The target was type III pantothenate kinase from Bacteroidota.

Target sequence: MNLVIDIGNTRVKLALFEKEIMVAFAQNEELTIGWLEDFINTYVNGTSSFTTIISSVAEEPDSIVKWLETQGKVIHLSQNIKVPLDIQYKSPETLGSDRLAGAVAAWNHYGPGNILVFQAGSCLTHEFLSKEGGFMGGAISPGMGMRFKSLHTFTSRLPLISHQEIRLLTGRTTEESILSGVINGMAAEIDGTINCYRDKYVELKVILTGGDLNYFDKRLKNSIFAHPNLVLDGLNLILRFNESIP

Starting nanobody, numbered sequentially along the chain: EVQLVESGGGVVQPGGSLRLSCAASGFDMGFYSMYWYRQAAGIERELIASITMLGNTGYADSVKGRFTISRDNSENTMYLQMNSLRAEDTGLYYCVKPNPYYGGGSSPSSNKHWGQGTLVTVSS

Folding the sequences together gives this model.
Amino acid sequence: MNLVIDIGNTRVKLALFEKEIMVAFAQNEELTIGWLEDFINTYVNGTSSFTTIISSVAEEPDSIVKWLETQGKVIHLSQNIKVPLDIQYKSPETLGSDRLAGAVAAWNHYGPGNILVFQAGSCLTHEFLSKEGGFMGGAISPGMGMRFKSLHTFTSRLPLISHQEIRLLTGRTTEESILSGVINGMAAEIDGTINCYRDKYVELKVILTGGDLNYFDKRLKNSIFAHPNLVLDGLNLILRFNESIP
Amino acid sequence: EVQLVESGGGVVQPGGSLRLSCAASGFDMGFYSMYWYRQAAGIERELIASITMLGNTGYADSVKGRFTISRDNSENTMYLQMNSLRAEDTGLYYCVKPNPYYGGGSSPSSNKHWGQGTLVTVSS
Repeated sequence: MNLVIDIGNTRVKLALFEKEIMVAFAQNEELTIGWLEDFINTYVNGTSSFTTIISSVAEEPDSIVKWLETQGKVIHLSQNIKVPLDIQYKSPETLGSDRLAGAVAAWNHYGPGNILVFQAGSCLTHEFLSKEGGFMGGAISPGMGMRFKSLHTFTSRLPLISHQEIRLLTGRTTEESILSGVINGMAAEIDGTINCYRDKYVELKVILTGGDLNYFDKRLKNSIFAHPNLVLDGLNLILRFNESIP
Repeated sequence: EVQLVESGGGVVQPGGSLRLSCAASGFDMGFYSMYWYRQAAGIERELIASITMLGNTGYADSVKGRFTISRDNSENTMYLQMNSLRAEDTGLYYCVKPNPYYGGGSSPSSNKHWGQGTLVTVSS
């Protein structure tokens, strides 16, 4: 039994894995020891040990980490950790843990082959994996929430828009103009990027993941594989890999 | 130390079959993507088959449908079943392991571990 903890900017996700299979999932806005204990006690026999991997964009809570260390081995993705993936990226020391974990999962679930991963979360990122087995790099642009927030923050009159359904390409109100510009614009960005990669690479598989996945999976003109929580699968594979090395 | 030892090469007639083996030591091959490459005389090494940690497989167009990569993790051994062999399949066949990596302050390494190769000759 392996525990995966992903501490993001707005959500904390918990998952339990038996080998490569997720057997339990939960999410919350914040990680507390009570919530973590309740999750584990529901799915793990009280006499069983488990290994934990933690990925965090913020400082990890000391009391929770110490409690986890009494339960088994704890692996921190923010440390120097080895992964089962060739990295051809020229600045790997600044590569986000979510981009890395997503790439590991995409290669192992959808490879071998040429693979393009889009992660639609706080940022919109893509990661390209070549068929020779390597993460080559990608791109980072603002995610949906960040685009809405920037239009409000950096102009004097535009309202802060929360995510809503939009069917129109031509917005007929300021709100509709913002919704279309952000949502339809991001969909066009994703499709355009896929087209550019498909012009260069045969048999490209395209994966879409991230918290905003559902806004885009049915808007794209290109065929894609929708894989919710790809990063959690990747973190589990990294955990299993690090248990295999001395 | 990582070691990869290929075997099973030899001389075979066109249309024949061979099964190559790659015995691994110094690591658990089940946690890695593993590769077969080949090198014909005067040509650069060509990736011909791959298997991922989760057991998914891929092939070069030139061998698809004729070659099958497989792995026995309990024996720490990878295989290449080569059927319907052709003269253009002649070459040295290498078992290849990627190096593990995450950006821990070191520059990326593209170096792979290569076996010494096993020779396959397809001739009448």

Every structure and outcome here reflects a computer model's view of the interface rather than a laboratory measurement.

The first mutant carried F31N/S50A/N99P/G103T, and was predicted to destabilize binding relative to the starting template. Binder Asn31 hydrogen-bonded to target Ser244 but lost the phenylalanine's packing against Arg240, while binder Thr103 gained hydrogen bonds to the target backbone at Leu77, Gln79 and Ile81. Contacts at binder positions 50 and 99 were unchanged, but the salt bridge from binder Lys112 to target Asp86 disappeared. No single change could be blamed, and none was kept.

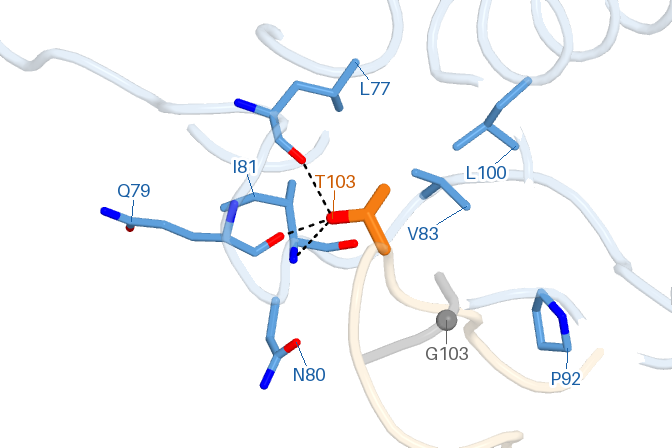
G103T near target Leu77, Gln79 and Ile81, with the old residue gray, the new one orange and target residues blue. These views use one predicted model apiece and draw its polar contacts as dashes; the text counts only contacts that most of the models share.

For the M53Y mutant, predicted affinity fell far below the template's. The tyrosine preserved methionine's contacts with target Asn108 and Leu237 and added a hydrogen bond to Arg240, although binder Leu47 lost touch with target Glu132. These contacts did not explain so large a drop; perhaps a rigid ring fitted less easily than a flexible chain. Methionine stayed.

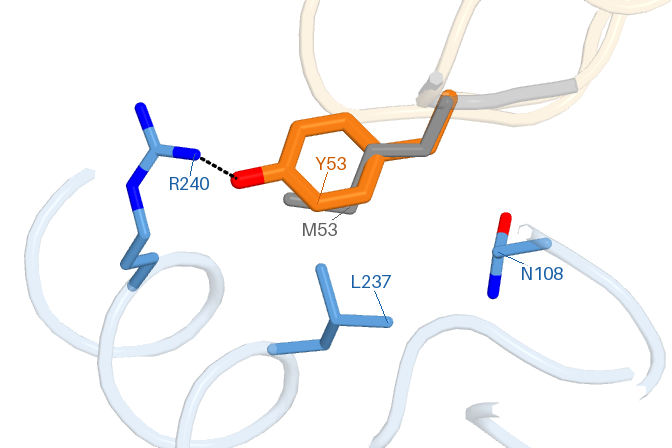
M53Y beside target Asn108, Leu237 and Arg240.

The modeled complex suggested that L54I loosened binding compared with the template. In CDR2, leucine had reached target Glu20, Asn108, His109 and Leu237, whereas isoleucine lost Glu20 and Leu237. The side chains are isomers, so the cost probably came from shape: isoleucine branches closer to the backbone. The change was dropped.

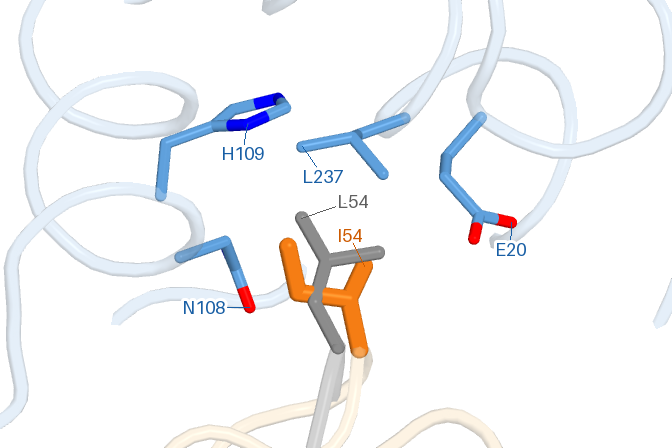
L54I among target Glu20, Asn108, His109 and Leu237.

Applied to the template, G103I was predicted to favor binding. This CDR3 glycine had only grazed the target. Isoleucine nestled against target Leu77, Ile81, Val83 and Leu100, and its backbone hydrogen-bonded with those of Asn80 and Ile81. Filling this hydrophobic pocket likely buried nonpolar surface and steadied the loop. The mutant became the template.

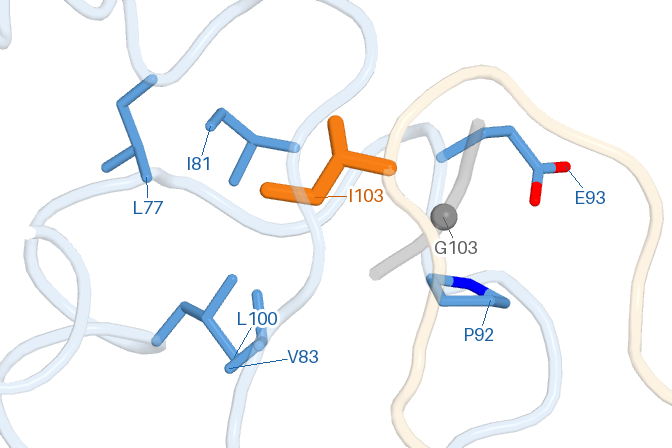
G103I with target Leu77, Ile81, Val83 and Leu100.

With F31Y/N111Y, the nanobody was expected to be a poorer binder than the template. Binder Tyr31 touched target Arg240, Phe241 and Ser244 just as phenylalanine had, while binder Tyr111 lost asparagine's faint contact with target Asp86, Ile87 and Gln88. Such small differences left the decline unexplained, and neither change was kept.

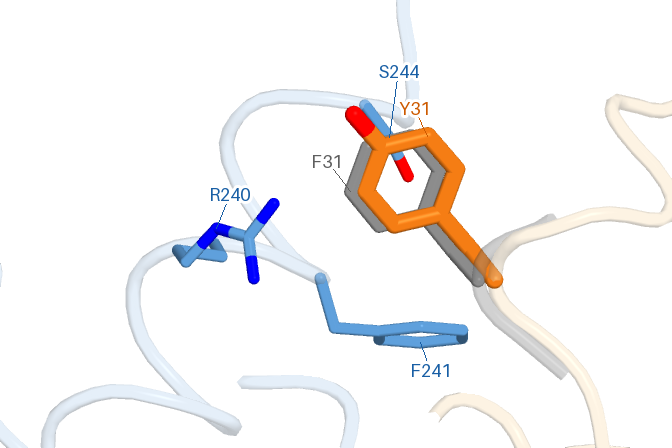
F31Y against target Arg240, Phe241 and Ser244.

N56L/Y102W undermined the computed interaction. Binder Asn56 had hydrogen-bonded to the target backbone at Asn108 and His109; leucine, lacking an amide, merely rested against His109 and Tyr110. Binder Trp102 kept tyrosine's contacts with target Asn80 and Lys82. The lost hydrogen bonds were the likelier cause, though the changes were not separated. The template stood.

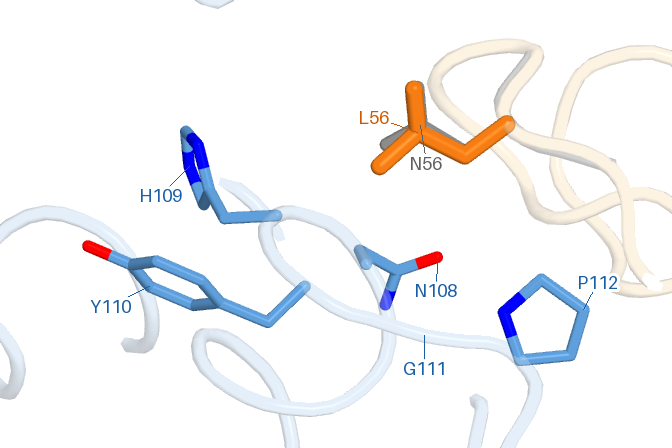
N56L near target Asn108, His109 and Tyr110.

The next mutant carried Y101T/Y102K, and the predicted verdict was neutral for binding. Binder Thr101 gave up target Pro92 but retained the backbone pairing with Val83 and packing against Ile87, adding a hydrogen bond to the Leu85 backbone. Binder Lys102 still touched target Lys82 but no longer Asn80. Neither aromatic ring seemed essential, but without a gain the template was unchanged.

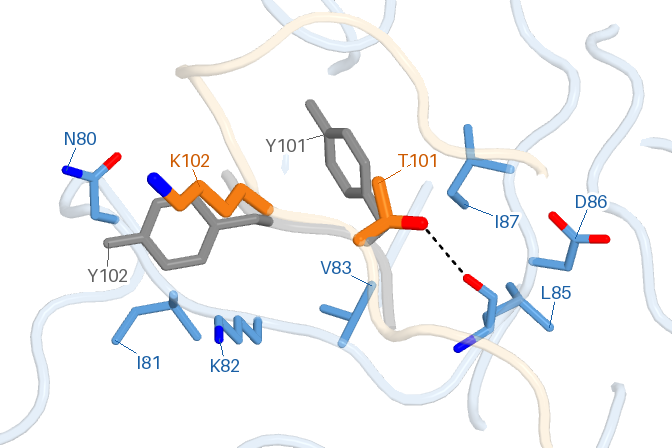
Y101T/Y102K along target Lys82, Val83, Leu85 and Ile87.

For Y32P/S33D/S50F/P100E, predicted affinity dropped sharply relative to the template. Binder Tyr32 and Pro100 had leaned on target Phe241, binder Ser33 had hydrogen-bonded to target Trp107, and binder Ser50 had touched target Pro112. The mutant could not be placed reliably on the target, so no new contacts could be read. Added charge, extra bulk or proline's backbone constraint might each have contributed. All were discarded.

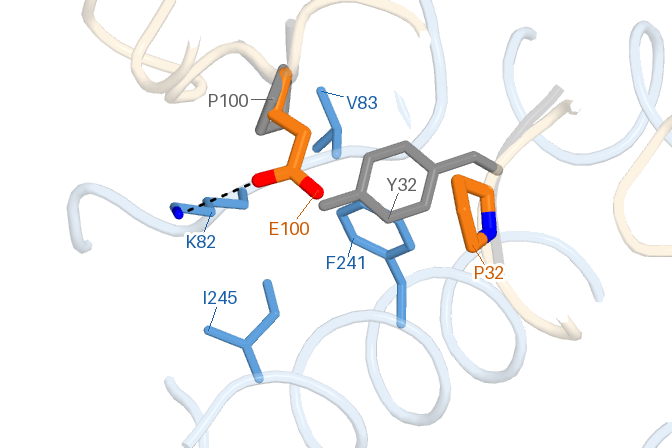
P100E and Y32P with target Lys82, Val83, Phe241 and Ile245.

The modeled complex indicated that F31I/T52V tightened binding. Binder Ile31 held on to target Phe241 and Ser244 while releasing Arg240. Binder Val52 met the same target residues as threonine, Trp107, Asn108 and Pro112, but offered a methyl in place of a hydroxyl, plausibly a better match for the tryptophan and proline rings. Nearby, binder Asn56 traded the target backbone of Asn108 for that of Gly111. Credit belonged to the pair, and both entered the template.

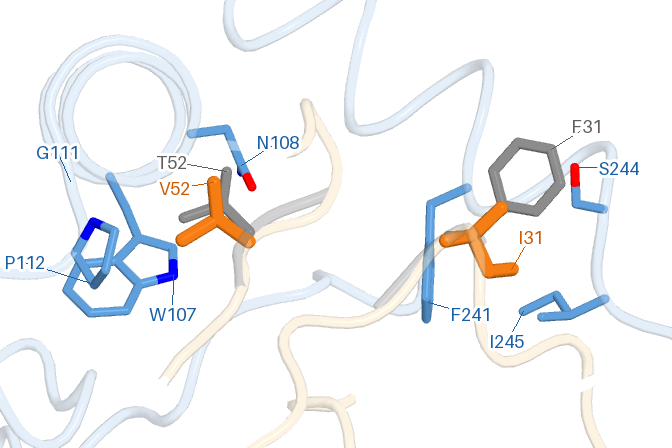
T52V and F31I with target Trp107, Pro112, Phe241 and Ser244.

Introduced into this template, S50F/I103D was predicted to disfavor binding strongly. Binder Asp103 lost isoleucine's hydrophobic contacts and backbone pairing, only brushing target Gln79 and Asn80, and binder Tyr101 came away from target Val83. Binder Phe50 kept target Pro112 and added Lys131. The cost of burying a carboxylate probably drove the loop from its pocket, although the bulky phenylalanine may also have hurt. Neither change survived.

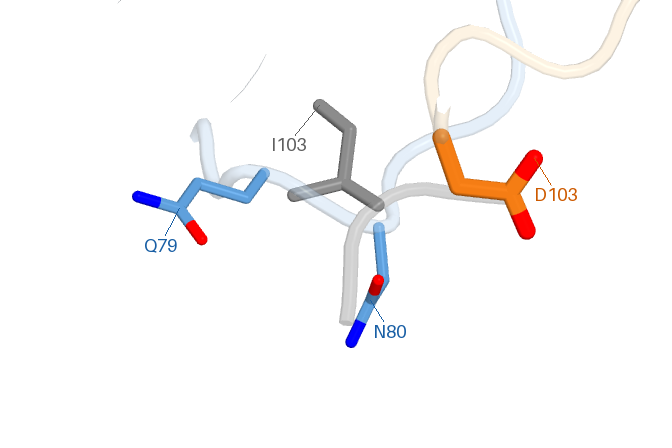
I103D near target Gln79 and Asn80, with the old binder laid onto the new pose.

V52S/I103V gave what was expected to be a far poorer binder than the template. Binder Ser52 gained a hydrogen bond to the target Asn108 backbone but no longer reached Trp107. Binder Val103 kept its backbone pairing and touched target Ser78 and Ile81, losing Leu77, Val83 and Leu100. Both changes removed nonpolar contact, so either could have been responsible, and both were dropped.

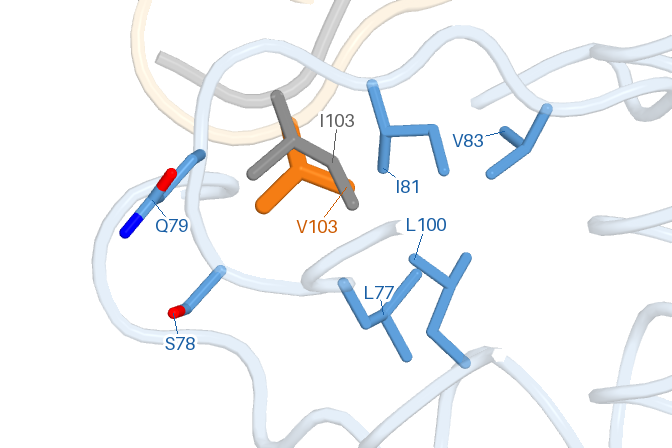
I103V among target Leu77, Ser78, Ile81, Val83 and Leu100.

P100A/Y101S left the predicted strength of the interaction essentially undisturbed. Binder Ala100 covered target Lys82 and Phe241 as proline had. Binder Ser101 lost target Pro92 but stayed paired with the Val83 backbone and hydrogen-bonded to those of Leu85 and Ile87. Again, the main chain here seemed to matter more than the ring. The template was retained.

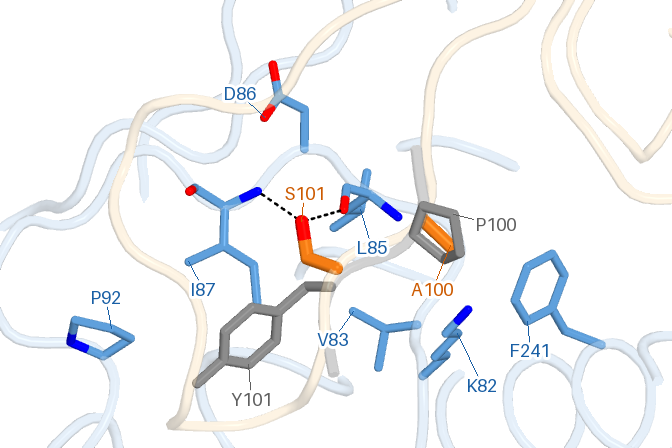
Y101S and P100A beside target Lys82, Val83, Leu85, Ile87 and Phe241.

Another mutant combined S33T/P98L/P100A/Y101T, and the computed verdict was stabilizing for binding. Binder Thr33 preserved serine's hydrogen bond to target Trp107 and added packing against it. Binder Leu98 reached target Asp86, where proline had made no lasting contact, although the salt bridge from binder Lys112 was lost. Binder Ala100 kept proline's partners, and Thr101 stayed paired with target Val83. Because P100A and Y101T had appeared in neutral mutants, the new packing at 33 and 98 was the likelier, though unproven, source of the gain. All four changes joined the template.

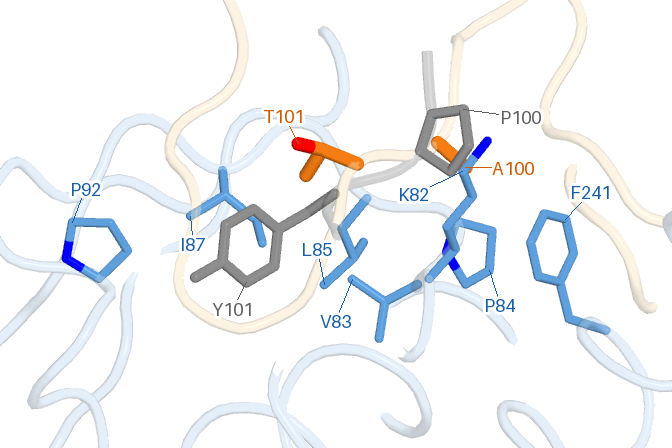
Y101T and P100A with target Lys82, Val83, Ile87 and Phe241.

For the Y35N/N56F mutant, modeled affinity fell below the template's. Binder Tyr35 had lain against target Glu132 and hydrogen-bonded to its backbone, whereas the shorter asparagine found no stable partner. Binder Phe56 touched target His109 but forfeited the hydrogen bonds to the Asn108 and His109 backbone. This echoed N56L, although again another change shared suspicion. Neither was adopted.

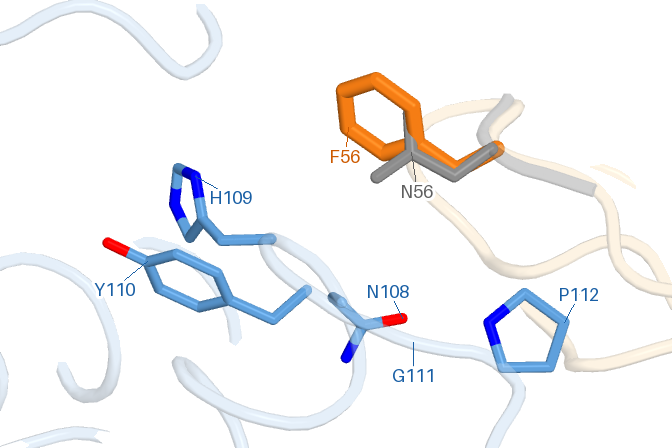
N56F near target Asn108, His109 and Tyr110.

The modeled complex suggested that I103V/S106Y did not appreciably alter binding. Binder Val103 lost target Leu77 and Val83 but kept Leu100 and the backbone pairing with Ile81. Binder Tyr106 exchanged a hydrogen bond to the target Tyr89 backbone for packing along Gln88, Tyr89, Lys90 and Pro92. Either valine was tolerable, implicating V52S in the earlier decline, or the tyrosine compensated for it. The template stayed as it was.

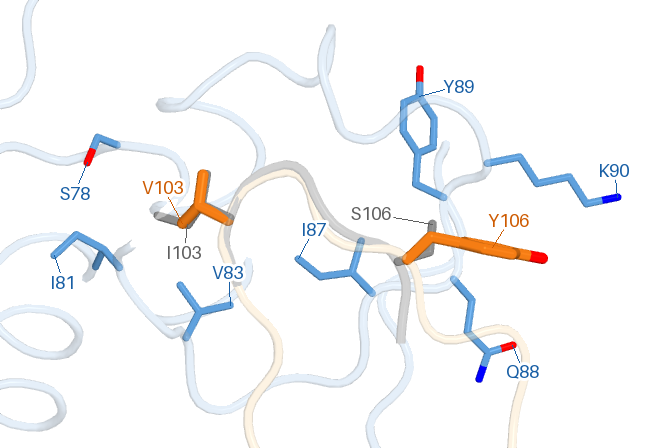
I103V/S106Y with target Ile81, Val83, Gln88, Tyr89 and Lys90.

The best design overall carried F31I/S33T/T52V/P98L/P100A/Y101T/G103I. It was predicted to bind far better than the starting nanobody, with a confidently modeled interface.

Final sequence: EVQLVESGGGVVQPGGSLRLSCAASGFDMGIYTMYWYRQAAGIERELIASIVMLGNTGYADSVKGRFTISRDNSENTMYLQMNSLRAEDTGLYYCVKLNATYIGGSSPSSNKHWGQGTLVTVSS

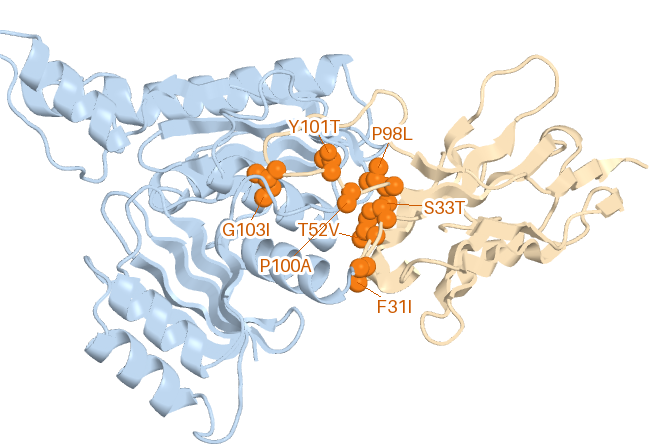
The whole final complex, with the target pale blue, the binder pale orange and side chains that differ from the start as orange spheres.

Taken together, the predictions favored a branched hydrophobic residue at binder position 103, filling the target pocket of Leu77, Ile81, Val83 and Leu100. Isoleucine there was the only change shown to help on its own. Nearby, binder position 101 paired with the target Val83 backbone and accepted small hydroxyl-bearing side chains, while position 100 accepted proline or alanine.

Around target Trp107, the predictions favored compact side chains with nonpolar surface, namely binder Thr33 and Val52. They also favored binder Ile31 against target Phe241 and binder Leu98 against target Asp86, although all of these arrived in combinations. Among the binder's original residues, they supported keeping flexible Met53 and Leu54 against target Leu237, and probably Asn56 and Tyr35 for their hydrogen bonds to the target backbone.

The clearest things to avoid in the binder were tyrosine at 53 and isoleucine at 54. With less certainty, since the changes came in groups, the predictions also disfavored acidic residues at 33, 100 and 103, phenylalanine at 50, serine at 52, and hydrophobic replacements for Asn56.